# A nanobody interface with the toxin HigB-1

The target, plasmid maintenance system killer protein HigB-1 from Neisseria zoodegmatis: MIKSFKHKGLAIFFETGNKAGIQANHAEKLKLQLSALNRATSPRDVNAPGWQLHQLSGNLKDHWSIKVNGNWRITFRFNGNDVEVVDYQDYH

The starting nanobody: EVQLVESGGGLVQAGGSLRLFCAASGFTVSSYRMAWLRQAPGKRREWVALIAIAGYTLYADSVKDRFTISRDNAKNTVSLQMNSLKPEDTAIYFCARFDPFRVALWGQGTQVTVSS

Here is the predicted structure of the unmutated complex.
Amino acid sequence: MIKSFKHKGLAIFFETGNKAGIQANHAEKLKLQLSALNRATSPRDVNAPGWQLHQLSGNLKDHWSIKVNGNWRITFRFNGNDVEVVDYQDYH
Amino acid sequence: EVQLVESGGGLVQAGGSLRLFCAASGFTVSSYRMAWLRQAPGKRREWVALIAIAGYTLYADSVKDRFTISRDNAKNTVSLQMNSLKPEDTAIYFCARFDPFRVALWGQGTQVTVSS
Repeated sequence: MIKSFKHKGLAIFFETGNKAGIQANHAEKLKLQLSALNRATSPRDVNAPGWQLHQLSGNLKDHWSIKVNGNWRITFRFNGNDVEVVDYQDYH
Repeated sequence: EVQLVESGGGLVQAGGSLRLFCAASGFTVSSYRMAWLRQAPGKRREWVALIAIAGYTLYADSVKDRFTISRDNAKNTVSLQMNSLKPEDTAIYFCARFDPFRVALWGQGTQVTVSS
């Protein structure tokens, strides 16, 4: 289950459907990815084709990343079966 | 029978405070996203405050630092403390249960009127 967000606009979108804090053309994919993250118990549960799941390095080595569109990614970490500090950024 | 019943609305002077209550039946409030929305005359219904299953809270910018959402799991209620009320806070206030991305259930609403 998703337990926390770093990105406020993404949190509002996940909780309410309000798109004001996200890229509107990402809404359908974010819905799929956030729904998958909320059900996930391990990183493999979000290893879908085209999502380009990979583990981050350096000070974020316990974090994972999946691709939204273009250079935009969702990053997150697991704490047991839960997902935390979900973020959403343009990584150009 | 899944039901939400709001109470605590009324008339208050600007700068005053009110506390709204939402009693839930047929489900446990801690298992769902619970929220307050409001609808002012002639306006669309807008989201005001939300408490997530995980316990974190989100607020609309217009009410941040003035309103506080909380839940009482023992009483199965959600409340909204409204401080420093302004005339633009005048609206019907609705308790709601959210599923991800959408409202799943509404209460009937309670009127809050803030006079200048």

The site spans the target's N-terminal loop, the helix running from Lys8 to Thr16, the loop after it, and a helix bearing Lys31 and Leu34. Residues are numbered sequentially along each chain, without an antibody numbering scheme. All structures and binding effects here are computed, not measured. Each mutant carries one substitution and is compared with the current lead, initially the starting nanobody.

## CDR2 around the target's Glu15

What happens when the binder's Leu50 is changed to Ser?

Predicted affinity falls sharply. Leu50 rests against the target's Glu15, whereas the mutant has no reliable docked pose. Small, polar serine probably cannot fill the space beside the glutamate's carbon chain.

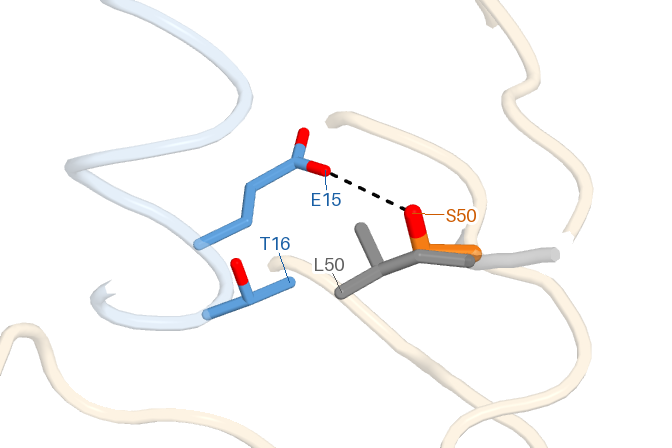
Leu50 to Ser near Glu15 and Thr16, with the old side chain gray, the new one orange and target residues blue. Only one of the repeated predictions is pictured each time, with dashes for its possible hydrogen bonds; the description keeps to bonds found in a majority of the models.

How does the binder respond to Tyr56 to His?

This is predicted to impair binding. Tyr56 lies against the target's Lys3, Ser4, Phe5 and Glu15, and hydrogen-bonds to Glu15. The mutant cannot be placed confidently. Histidine keeps a polar aromatic ring but may be too short for both jobs.

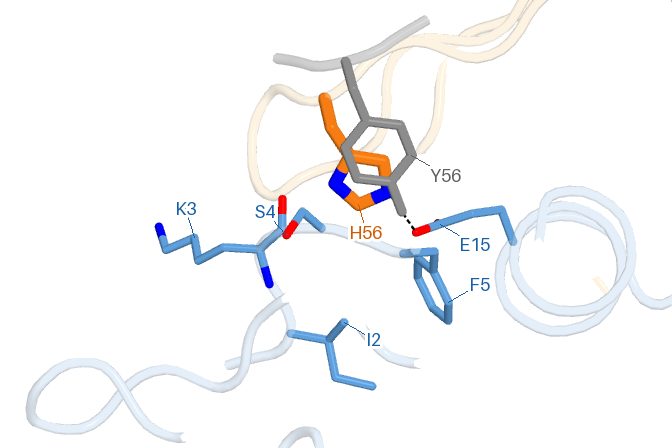
Tyr56 to His beside the target's Ile2, Lys3, Ser4, Phe5 and Glu15.

What does Leu58 to Phe do in the binder?

The mutant is much less likely to bind, by the model. Leu58 sits on the target's helix at Ala11, Ile12 and Glu15; with phenylalanine, the pose is uncertain. Both residues are hydrophobic, so the larger, flat ring may be the problem.

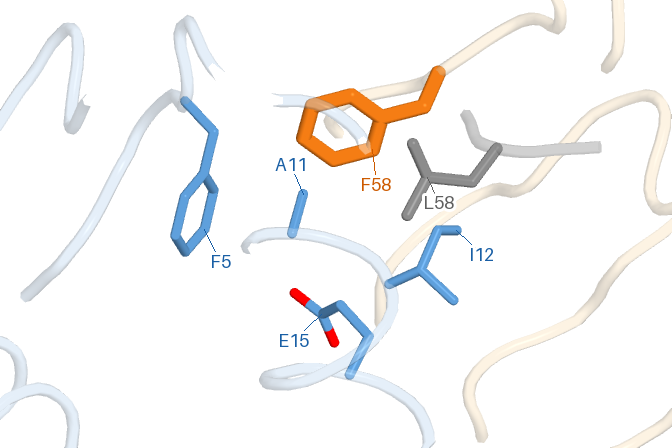
Leu58 to Phe with the target's Phe5, Ala11, Ile12 and Glu15.

How does the binder fare with Tyr56 to Lys?

Predicted affinity drops steeply, and no dependable complex emerges. Lysine could in principle pair with the target's Glu15, but its flexible chain probably cannot replace the ring's packing against Lys3, Ser4 and Phe5.

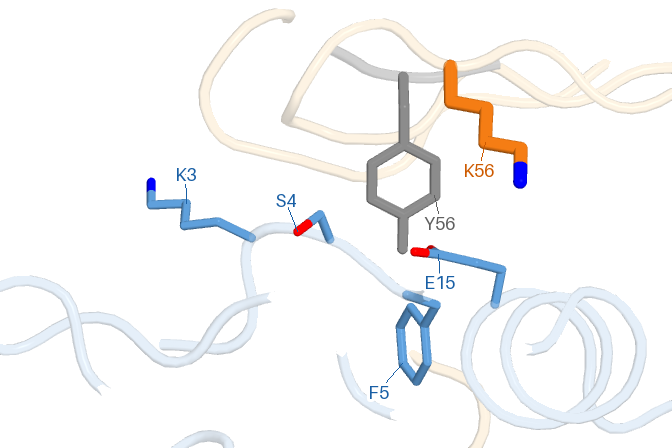
Tyr56 to Lys near the target's Lys3, Ser4, Phe5 and Glu15.

## CDR3 near the target's Thr16

What follows from Arg102 to Glu in the binder?

The substitution is predicted to be tolerated, without gain, so the current lead stays. Either side chain only grazes the target's Thr16, which may explain why reversing the charge matters so little.

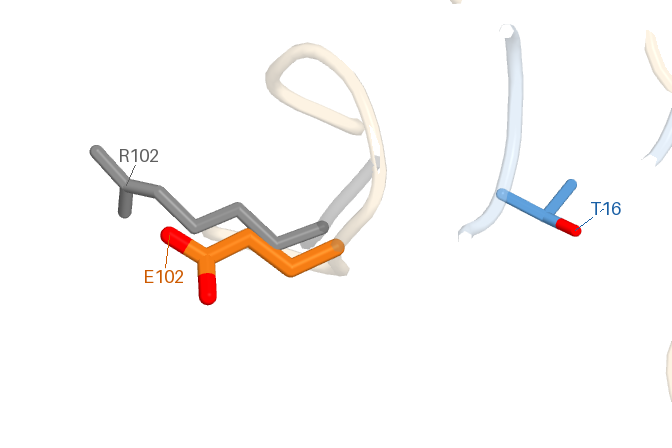
Arg102 to Glu beside the target's Thr16.

## CDR2 along the N-terminal loop and helix

What is the effect of changing the binder's Tyr56 to Leu?

It is predicted to be severely damaging, and the pose becomes uncertain. Leucine offers hydrophobic bulk, but neither a flat ring to lay against the target's N-terminal loop nor a hydroxyl for Glu15.

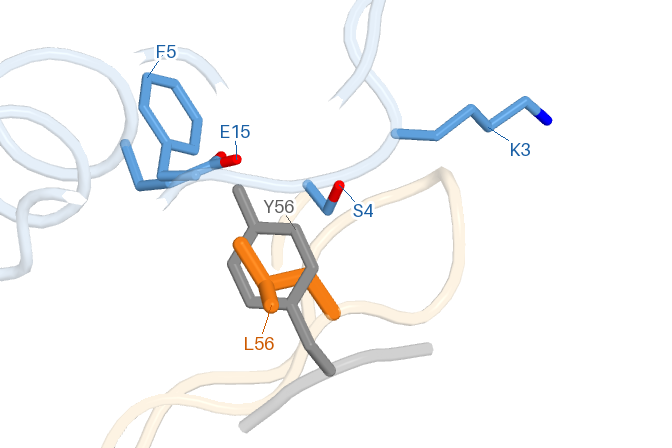
Tyr56 to Leu with the target's Lys3, Ser4, Phe5 and Glu15.

How does Ala54 to Leu affect the binder?

Predicted affinity falls a long way. Ala54 touches the target's Lys3 with only a methyl group, and the mutant finds no convincing pose. There may be no room for a larger side chain.

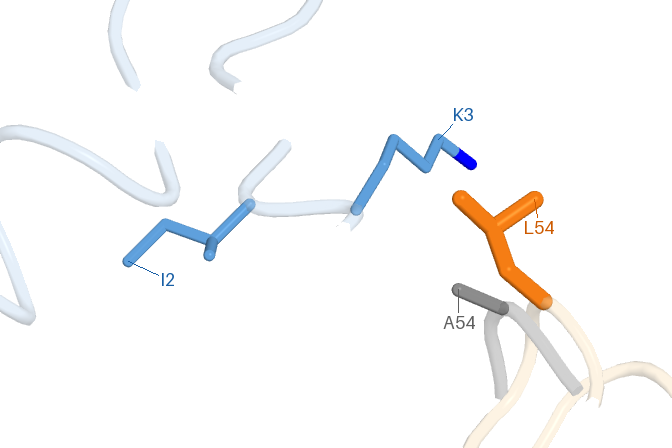
Ala54 to Leu near the target's Ile2 and Lys3.

What comes of changing the binder's Leu50 to Tyr?

This is predicted to impair binding greatly. No reliable arrangement replaces leucine's contact with the target's Glu15. Together with the serine mutant, this suggests a space suited to a medium-sized nonpolar side chain.

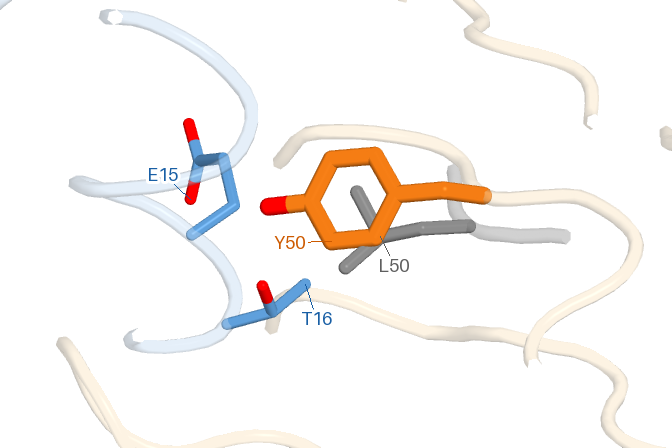
Leu50 to Tyr beside the target's Glu15 and Thr16.

What does the model make of the binder's Leu58 to Lys?

It rates binding as far less likely and cannot settle on a pose. Lysine would bring a charge to the target's nonpolar Ala11 and Ile12, a cost that nearby Glu15 apparently does not repay.

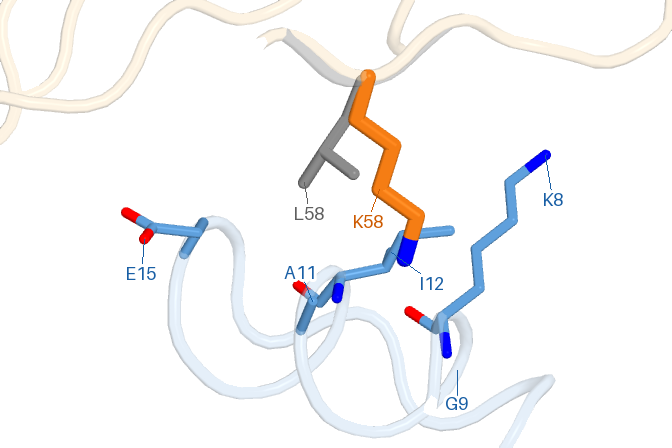
Leu58 to Lys, overlaid on the earlier design's pose, with the target's Lys8, Gly9, Ala11, Ile12 and Glu15.

How does the binder take Leu58 to Pro?

Predicted affinity declines sharply, with no trustworthy pose. Proline lacks leucine's reach toward the target's helix and may also distort the binder's backbone.

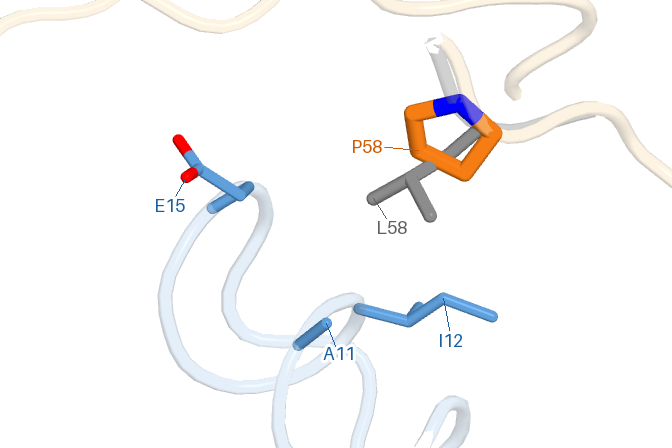
Leu58 to Pro, overlaid on the earlier design's pose, with the target's Ala11, Ile12 and Glu15.

What happens with Leu58 to His in the binder?

The substitution is predicted to be very damaging, leaving the docking in doubt. A flat, polar ring is probably a poor match for the target's Ala11 and Ile12.

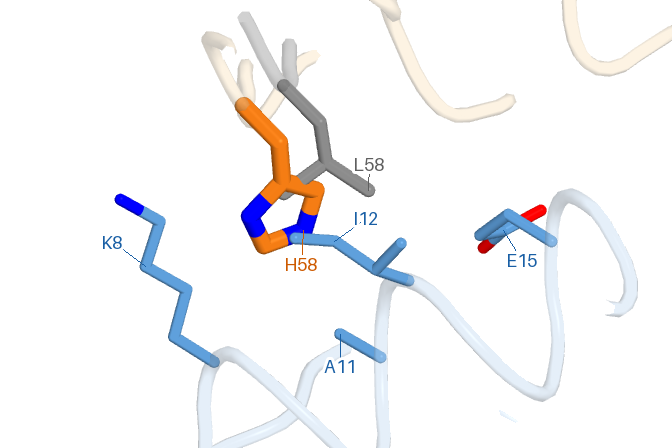
Leu58 to His near the target's Lys8, Ala11, Ile12 and Glu15.

What results from changing the binder's Leu58 to Ala?

Binding is much less likely, by the model, and the pose is again unresolved. Alanine is nonpolar but would leave a gap over the target's Ile12. Taken together, the mutants here suggest that leucine's size, shape and hydrophobicity all matter.

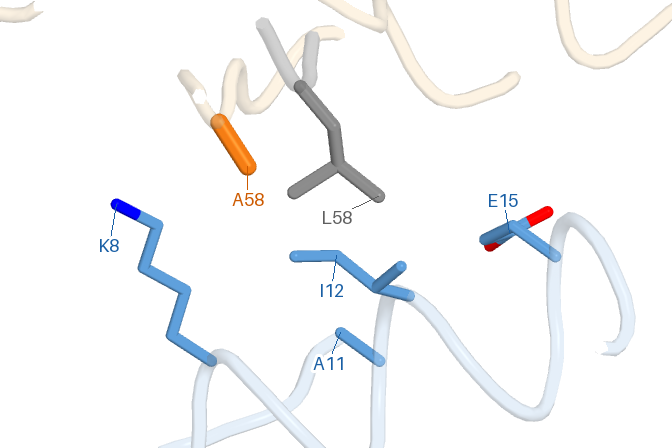
Leu58 to Ala with the target's Lys8, Ala11, Ile12 and Glu15.

What does Ala54 to Gly do to the binder?

It is predicted to improve binding, and this mutant becomes the current lead. The contact with the target's Lys3 disappears, as does the salt bridge from the binder's Asp61 to the target's Lys8. In CDR3, however, Pro100 now meets the target's Phe14, and Phe101 gains a backbone-to-backbone hydrogen bond with the target's Gly17. Less bulk or more flexibility at position 54 may let the nanobody settle differently.

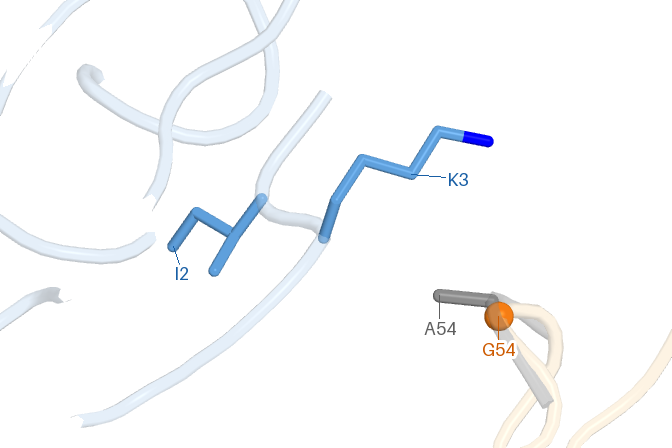
Ala54 to Gly beside the target's Ile2 and Lys3.

## Across the CDR loops

With Gly54 in place, how does the binder's Asp99 to Pro fare?

Predicted affinity falls heavily. Asp99 in CDR3 only brushes the target's Glu15, yet the mutant has no reliable pose. Direct contacts do not explain this; proline may force the loop out of shape.

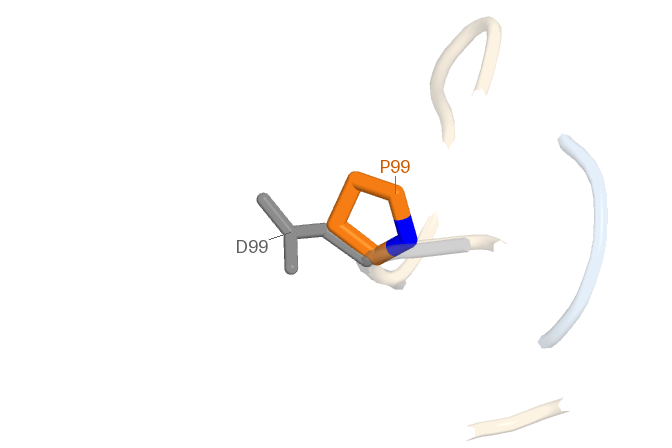
Asp99 to Pro, with no target residue close enough to be drawn.

What does the binder's Tyr56 to Leu do alongside Gly54?

It is again predicted to be severely damaging. In the current lead, Tyr56 still lies against the target's Phe5 and Glu15 and hydrogen-bonds to the latter. The mutant's pose is uncertain, suggesting that Gly54 does not relieve the need for tyrosine.

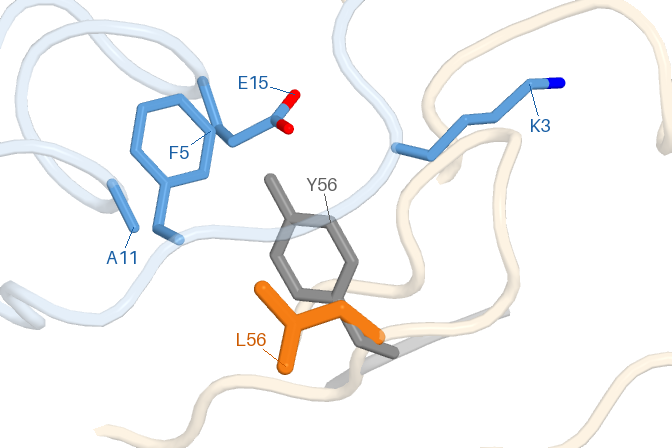
Tyr56 to Leu near the target's Lys3, Phe5, Ala11 and Glu15.

How does the binder respond to Ala104 to Asp?

Predicted affinity is essentially unchanged, and the substitution is not kept. Neither residue at this CDR3 position makes lasting contact with the target.

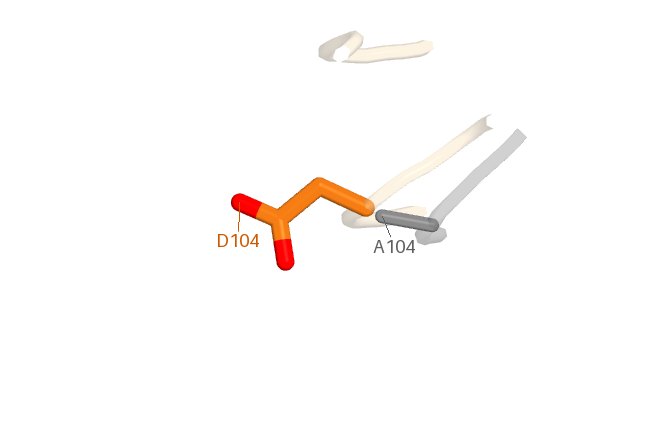
Ala104 to Asp, with no target residue near enough to show.

What is the effect of the binder's Arg33 to Ser?

It is predicted to be advantageous and joins Gly54 in the current lead. Arg33, in CDR1, presses against the target's Glu15 and forms a salt bridge with it; serine makes a hydrogen bond instead. A compact donor may fit better beside Glu15 than a long, flexible one, even without the charge.

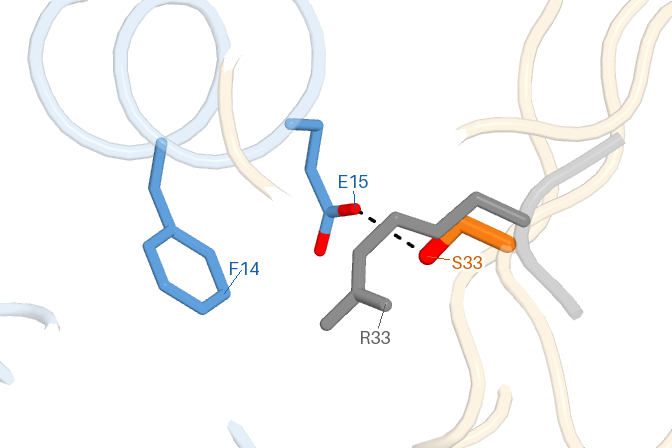
Arg33 to Ser beside the target's Phe14 and Glu15.

What follows from Ala104 to Ser in the binder?

This mutant is more likely to bind, by the model, and becomes the current lead, retaining Gly54 and Ser33. Like alanine, serine has no steady contact with the target, so the contacts leave the gain unexplained.

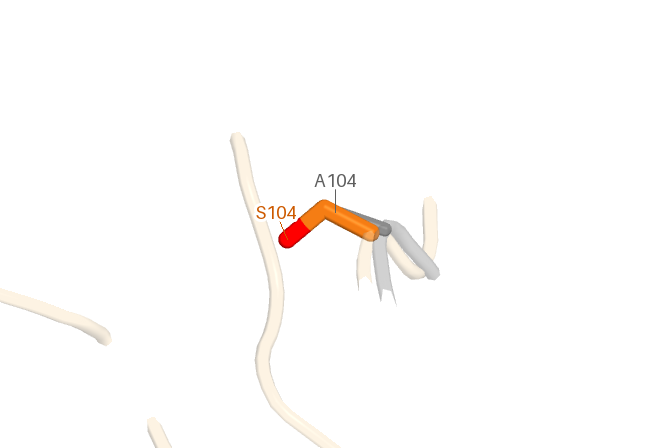
Ala104 to Ser, with no target residue close enough to appear.

How does Phe101 to Leu affect the binder?

It is predicted to impair binding substantially and is not kept. Phe101 nestles against the target's Phe13, Phe14, Lys31 and Leu34, while its backbone hydrogen-bonds to the backbones of Phe14 and Gly17. Leucine keeps much of this and touches Gly17, but loses the Leu34 contact and the Gly17 hydrogen bond. The larger ring probably fills this hydrophobic pocket better and steadies the loop.

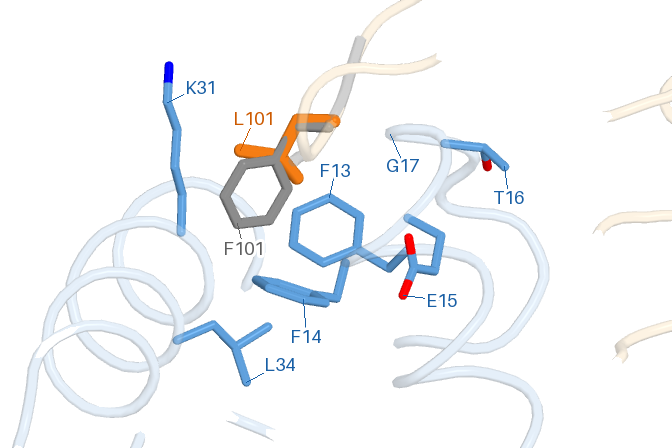
Phe101 to Leu among the target's Phe13, Phe14, Glu15, Thr16, Gly17, Lys31 and Leu34.

## The whole interface

The best design combines Arg33 to Ser, Ala54 to Gly and Ala104 to Ser. It has a confidently modelled interface and is predicted to bind far better than the starting nanobody.

Its sequence: EVQLVESGGGLVQAGGSLRLFCAASGFTVSSYSMAWLRQAPGKRREWVALIAIGGYTLYADSVKDRFTISRDNAKNTVSLQMNSLKPEDTAIYFCARFDPFRVSLWGQGTQVTVSS

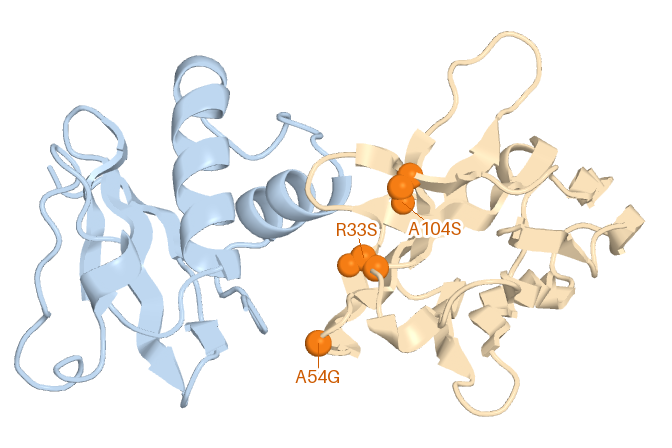
The whole final complex, with the target pale blue, the binder pale orange and side chains that differ from the start as orange spheres.

What does this target want from a binder?

The predictions favor a close fit around the target's Glu15, with hydrogen bonds from the binder's Ser33 and Tyr56 and nonpolar packing from Leu50 and Leu58. Tyr56 also covers the target's N-terminal loop, and Leu58 covers its Ala11 and Ile12. At binder position 101, they favor an aromatic ring against the target's Phe13, Phe14, Lys31 and Leu34. Glycine is preferred at 54 and, for unclear reasons, serine at 104.

Other modelled contacts are untested by substitution, including the binder's Trp47 with the target's Ile12, Phe98 with Thr16, and Asp61 with Lys8, a salt bridge present again in the final design.

Negative charge appears tolerated at binder positions 102 and 104. The predictions argue against bulk at 54, proline at 99, a smaller side chain at 101, and replacing Leu50, Tyr56 or Leu58, where every alternative tried lowers predicted affinity.